# Tuning a minibinder against a Lentzea SMI1 / KNR4 protein

The target is an SMI1 / KNR4 family (SUKH-1) protein from Lentzea, or possibly one domain of it.

Target sequence: MTVEDTWTRLEERLRTDAPRLHASPLPPAGPGITGLPPDLAAWWRVFGGVDRGALGDESPLLPRYWHPLDVRVAVNRRTSDRIPLAVDCHEDDQLLFADLRTGHVFSDEMTEWPSVGAMLDQVLRLCEHGRDRDREHRLLRYDDGHIGWD

Starting binder sequence: PAVRVTRDPERQLELFREFAELVAELAGLPPDPETGLLSAEGVRRLLAFREERRFSLDSAYRAAKALGASPELLAEVVRVRRYVERSIYAYLQR

Folding the sequences together gives this model.
Amino acid sequence: MTVEDTWTRLEERLRTDAPRLHASPLPPAGPGITGLPPDLAAWWRVFGGVDRGALGDESPLLPRYWHPLDVRVAVNRRTSDRIPLAVDCHEDDQLLFADLRTGHVFSDEMTEWPSVGAMLDQVLRLCEHGRDRDREHRLLRYDDGHIGWD
Amino acid sequence: PAVRVTRDPERQLELFREFAELVAELAGLPPDPETGLLSAEGVRRLLAFREERRFSLDSAYRAAKALGASPELLAEVVRVRRYVERSIYAYLQR
Repeated sequence: MTVEDTWTRLEERLRTDAPRLHASPLPPAGPGITGLPPDLAAWWRVFGGVDRGALGDESPLLPRYWHPLDVRVAVNRRTSDRIPLAVDCHEDDQLLFADLRTGHVFSDEMTEWPSVGAMLDQVLRLCEHGRDRDREHRLLRYDDGHIGWD
Repeated sequence: PAVRVTRDPERQLELFREFAELVAELAGLPPDPETGLLSAEGVRRLLAFREERRFSLDSAYRAAKALGASPELLAEVVRVRRYVERSIYAYLQR
């Protein structure tokens, strides 16, 4: 399944499972971004990040606490070996990166996912099944339309 | 299906305090020698607390915010969150 297909299915689930998050996407940055891992490039063709002003520290898309950055901000903060793709919703100085050579998705502490594709596949599985047996993650739905991750 | 959460905020903060006490107790025991974090048994006890009490650190943070918690309390919830998450992740990677 392509990254775009995964994102399309995930977006449909978010309409029901996470309406506050679903209402808060930023427009894609458009063409002209080069040198990205293929799956990140594919995702950013259809997704521009989330409106953090609208969400505050709630409804992080990526487990457990990651808000995708505005893609325009992310591109401006790219270095030769990595590009940030998300920020911790509680701690503004904690970033999630993609390694531009390997495609690994990592934080300061560890490799979080082997790729953007694997990351999105996991989020989709969590939305479809409510939890991820391999990582002890659970999707939490709150009665105000926000989500969290356990 | 996703877990639906409608929770009494005062109850969630009470559970957080119990959880934080358990974390402190476990952090006082010899750490895992490879990671320097909680031992496998320590992690298993934290996971059991989550299941038996239906406790979530995310719900605790939201409860603290809803009740007007100080920045110091919110920072404590985040610190506990990060330590526990690192310990669970390291345990699951073995």

All structures and binding outcomes here come from computational prediction, and none has been measured.

## Helices 3 and 4 and the target's acidic surface

Trial 1 mutates the binder from R to E at position 82, in helix 4. The arginine forms salt bridges with target D88, E91 and E109 and a hydrogen bond with Q94. The mutant ranks far worse than the starting design, which stays as the baseline. No reliable bound arrangement emerges, so there are no new contacts to read. The likely cause is repulsion, since a carboxylate now faces an acidic cluster.

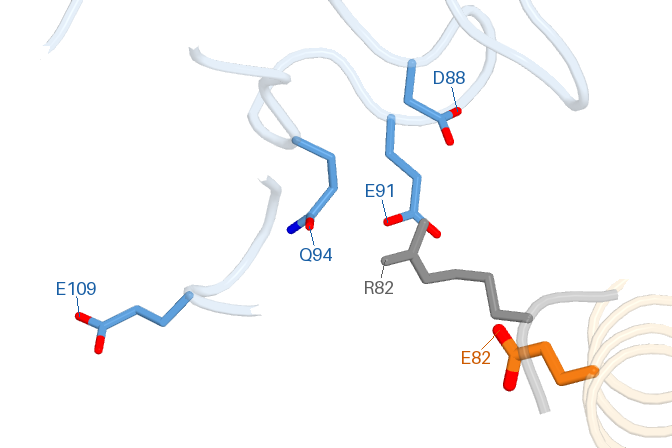
R to E at binder position 82, with the old side chain in gray, the new one in orange, and target D88, E91, Q94 and E109 in blue. These views use one predicted model apiece and draw its polar contacts as dashes; the description keeps to bonds found in a majority of the models.

Trial 2 combines R to E at position 62, in helix 3, with V to A at position 78, in helix 4. Binder R62 pairs with target E58 and D144 and lies against Y142, while binder V78 rests on target H90 and E91. Together they rank worse. The glutamate only grazes target H90, and the alanine keeps E91 alone. Lost charge pairing and thinner packing could both contribute.

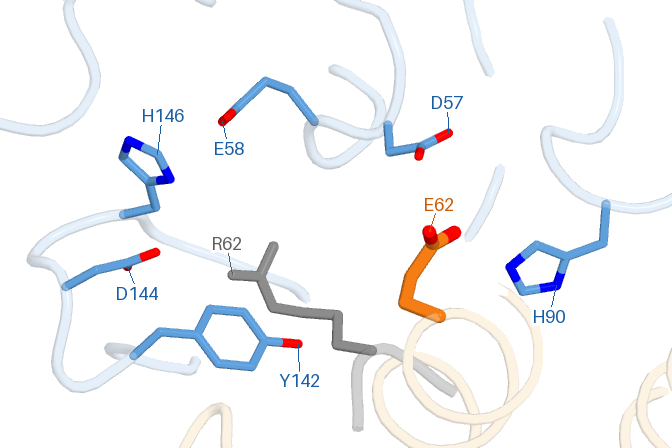
R to E at position 62, with target D57, E58, H90, Y142, D144 and H146.

Trial 3 is R to E at position 81, where the helix 4 arginine leans on target Y65, pairs with D88 and hydrogen bonds to H90. It ranks worse than the baseline. The glutamate finds a salt bridge with target R64 and a hydrogen bond to Y65, but these apparently do not repay the loss of D88 and H90. Binder R82 and R86 also let go of target E109.

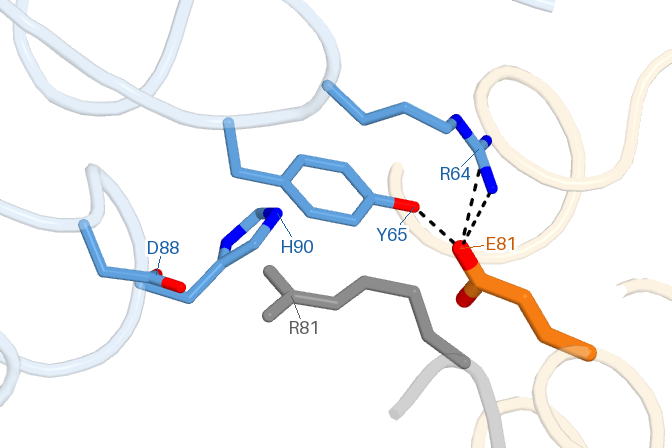
R to E at position 81, with target R64, Y65, D88 and H90.

## Helix 2 and the surface around target D57 and H90

Trial 4 changes R to S at position 50, in helix 2. This arginine forms a salt bridge with target D150 but also sits near the target's positive R64 and R138. The ranking is about level, and the baseline stays. Serine makes no lasting contact, so perhaps the lost attraction and the relieved repulsion cancel.

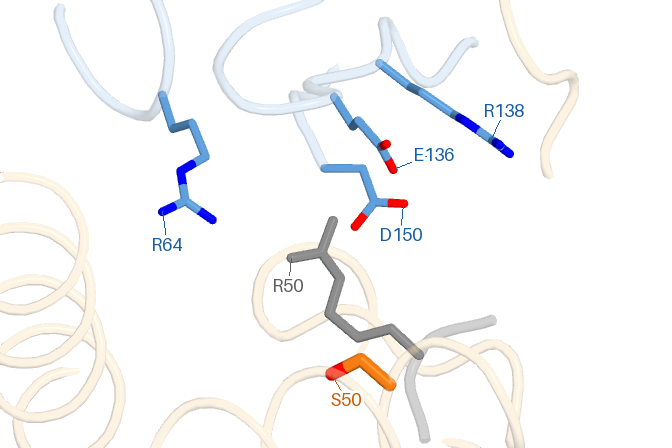
R to S at position 50, with target R64, E136, R138 and D150.

Trial 5 pairs Y to G at position 61 with R to I at position 81. Binder Y61, in helix 3, lies against target D57 and H90 and hydrogen bonds to D57, while binder R81 engages target Y65, D88 and H90. The result ranks far worse, with no trustworthy placement on the target. Both mutations remove a partner of target H90, and glycine may also loosen the helix, but their effects cannot be separated.

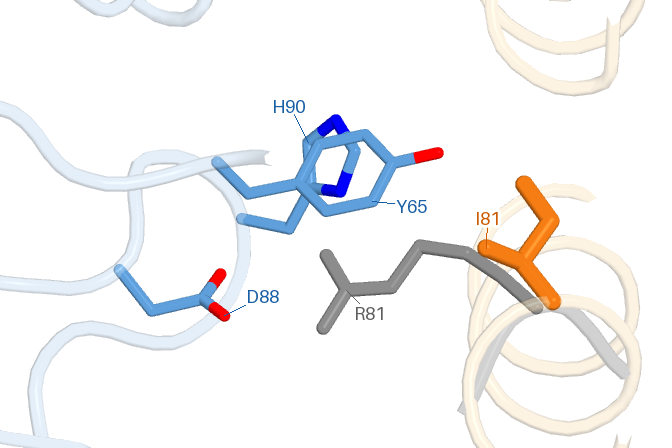
R to I at position 81, laid onto the baseline's pose, with target Y65, D88 and H90.

Trial 6 makes D to Q at position 58, in helix 3, where the aspartate hydrogen bonds to target Y142. This mutation ranks better and becomes the baseline. The glutamine settles against target Y65 and hydrogen bonds to H90, although binder R82 and R86 lose touch with target E109. A longer, neutral side chain plausibly reaches new partners while removing a negative charge near target D57 and E58.

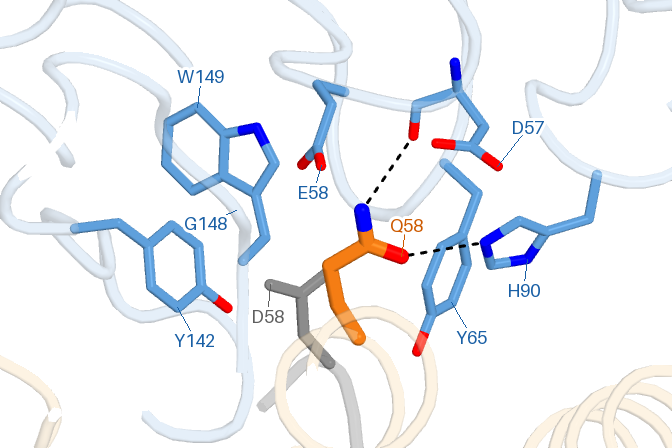
D to Q at position 58, with target residues including D57, E58, Y65, H90 and Y142.

Trial 7 tries K to Y at position 65, further along helix 3. In the baseline, this lysine lies against target D57 and forms a salt bridge with it. The tyrosine version ranks far worse. Its ring finds no stable partner, and hydrogen bonds disappear from binder Q58 to target H90 and from binder V5 to target R141. This acidic spot seems to call for a positive charge.

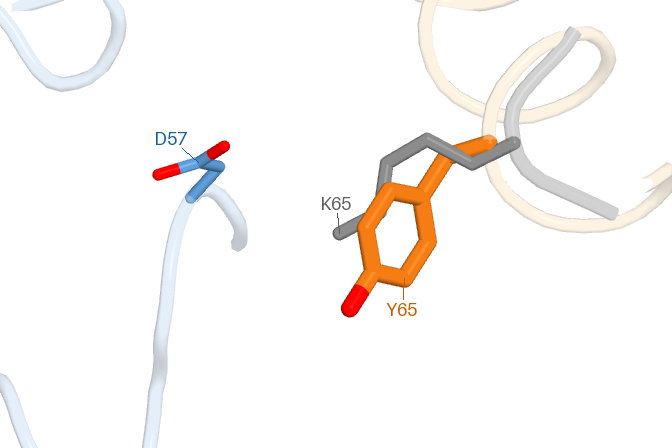
K to Y at position 65, with target D57.

Trial 8 brings L to H at position 57 and K to R at position 65, both in helix 3. The leucine only brushes target Y65, and the lysine pairs with target D57. The design ranks better, so both mutations join Q58 in the baseline. The histidine remains peripheral, whereas the arginine forms salt bridges with target D57 and E58. Its broad guanidinium group is a plausible source of the gain, though neither mutation is tested alone. Elsewhere, binder R7 and R50 give up their salt bridges to target D143 and D150, respectively.

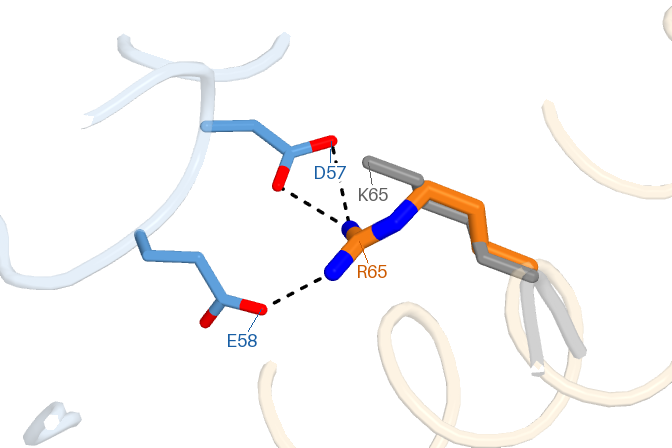
K to R at position 65, with target D57 and E58.

Trial 9 combines R to I at position 50 with R to Q at position 65. Binder R50 now hydrogen bonds to the backbone of target D150, and binder R65 holds target D57 and E58. This pair ranks far worse. Isoleucine makes no persistent contact, glutamine merely skims the acids, and binder Q58 loses its hydrogen bonds to target D57 and H90. Since serine is tolerated at 50 and tyrosine is costly at 65 in earlier baselines, the missing charge at 65 is the likelier cause.

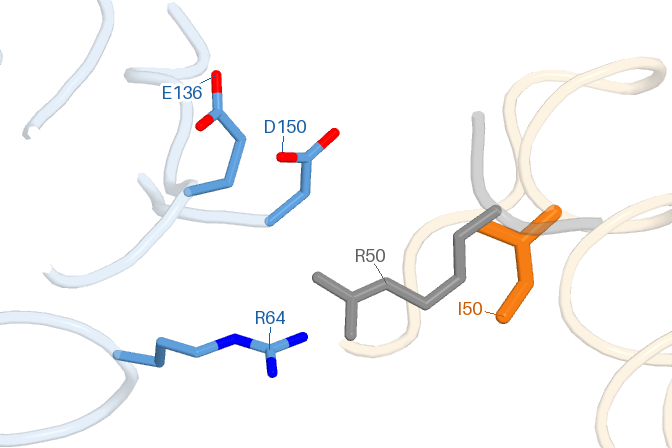
R to I at position 50, with target R64, E136 and D150.

## The helices and the loop before helix 3

Trial 10 is F to V at position 55, a binder loop residue that only just reaches target D150. It ranks worse. Valine has no regular target contact, and binder Y61 gains a hydrogen bond to target D57, so the contacts do not explain the drop. The aromatic ring might support the binder's own fold.

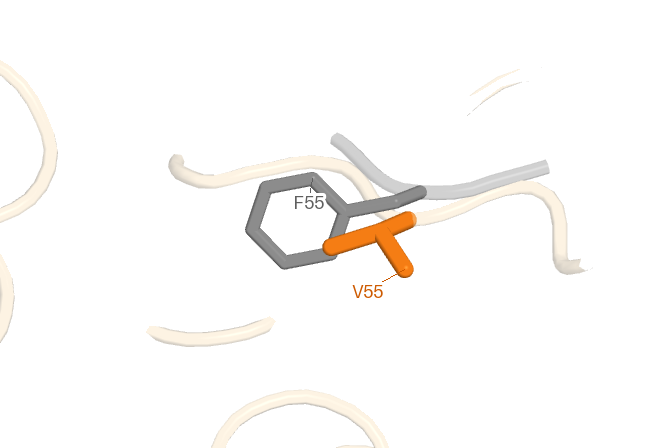
F to V at position 55, with no target residue close enough to draw.

Trial 11 changes R to K at position 82 and E to R at position 85, both in helix 4. Binder R82 pairs with target D88 and E91 and hydrogen bonds to Q94, while binder E85 rests on target Y65. Against the baseline, the combination ranks worse. Lysine retains only target E91, and the new arginine meets target M110 and pairs with E112. Charge alone may not replace arginine's spread of hydrogen bond donors at 82, but the mutation at 85 could also be responsible.

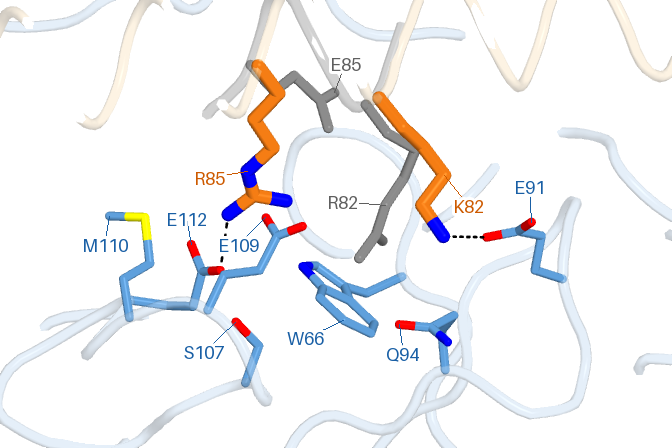
R to K at position 82 and E to R at position 85, with target residues including E91, Q94, E109, M110 and E112.

Trial 12 makes A to R at position 66, a helix 3 site without a consistent target partner. The ranking hardly moves, and the mutation is not kept. Arginine finds no partner either, which suggests that positive charge needs to be aimed at the target's acids to help.

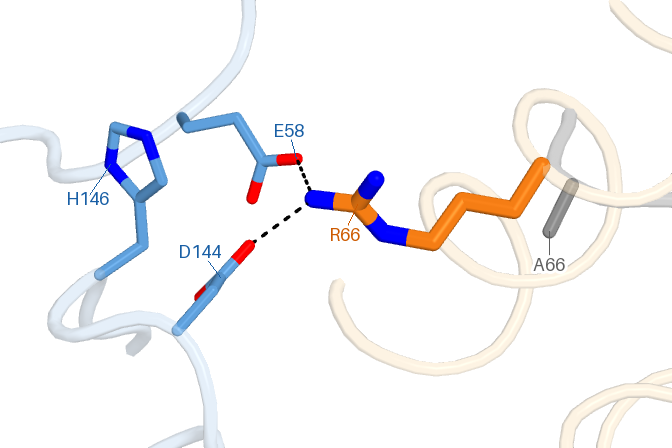
A to R at position 66, with target E58, D144 and H146.

## The binder's loops and the target strand at L139 to Y142

Trial 13 tries R to M at position 7, in the binder's N-terminal loop, where the baseline arginine has no sustained contact. The mutant ranks about the same and is set aside. Methionine also stays clear of the target, so this side chain probably adds little.

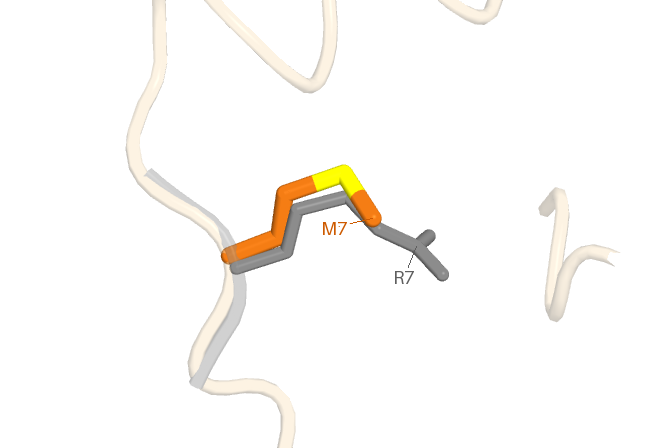
R to M at position 7, with no target residue within drawing range.

Trial 14 is L to E at position 29, a binder loop site off the interface. It ranks roughly even with the baseline, which stands. The glutamate engages nothing on the target, which likely explains the tolerance, although binder Y89 loses its hydrogen bond to the backbone of target T111.

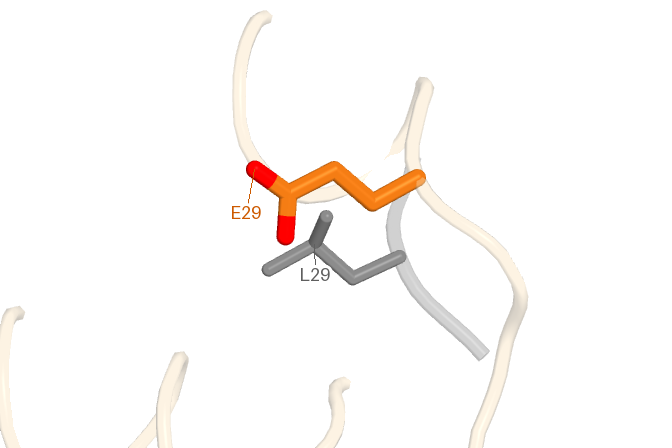
L to E at position 29, with no target residue near enough to show.

Trial 15 changes V to E at position 5. The valine nestles against target L140 and Y142, and its backbone hydrogen bonds to that of target R141. The ranking is essentially unchanged, and valine stays. Glutamate loses L140 but preserves the Y142 contact and the backbone bond, so main-chain pairing may matter more here than the side chain.

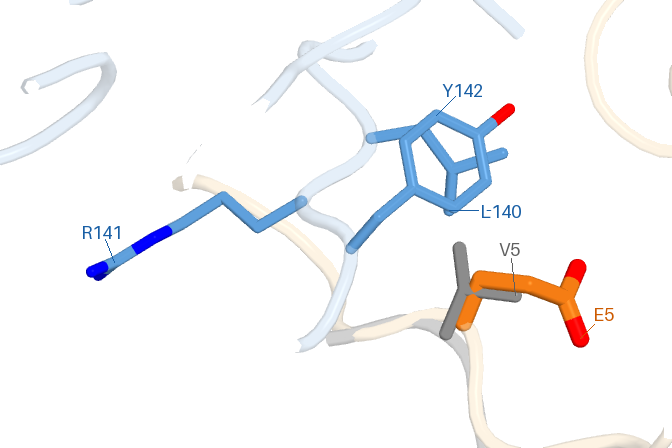
V to E at position 5, with target L140, R141 and Y142.

Trial 16 combines V to E at position 3 with R to H at position 54, both in loops. Binder V3 pairs its backbone with target L139 and R141 and sits against L140, while binder R54 lies near the like-charged target R138. The variant ranks worse. Glutamate keeps the backbone bonds and gains a salt bridge with R138 but loses L140, and histidine only grazes R138. Binder Q58 also drops its hydrogen bond to target H90. Those losses may outweigh the improved charge matching, though neither mutation can be singled out.

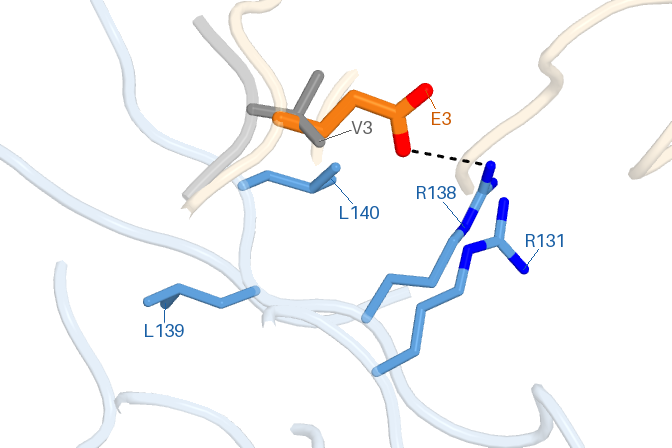
V to E at position 3, with target R131, R138, L139 and L140.

## The whole interface

The best design comes from trial 8 and carries L to H at position 57, D to Q at position 58 and K to R at position 65. It ranks far better than the start, with a confidently predicted interface.

Final binder sequence: PAVRVTRDPERQLELFREFAELVAELAGLPPDPETGLLSAEGVRRLLAFREERRFSHQSAYRAARALGASPELLAEVVRVRRYVERSIYAYLQR

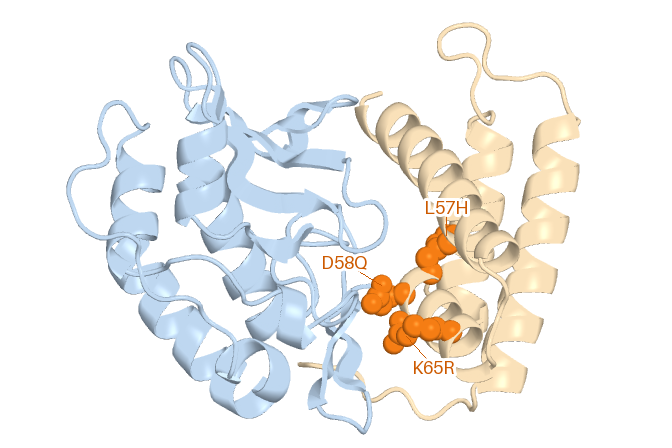
The final complex, with the target in pale blue, the binder in pale orange and the side chains that differ from the start as orange spheres.

The predictions favor a binder that aims positive side chains at this target's acids: R62 at target E58 and D144, R65 at target D57 and E58, R81 at target D88, and R82 at target D88 and E91. They prefer neutral glutamine to aspartate at binder position 58. Binder Y61 and V78 supply packing against target H90, though neither is tested alone. Binder positions 3 and 5 pair with the target strand through their backbones, with 5 tolerating glutamate, and phenylalanine is preferred to valine at 55.

For predicted binding, avoid acidic residues at binder positions 81 and 82, and probably 62, and avoid removing the positive charge at 65. Expect little from mutations at 7, 29 or 66, where the side chains tried find no lasting partner on the target.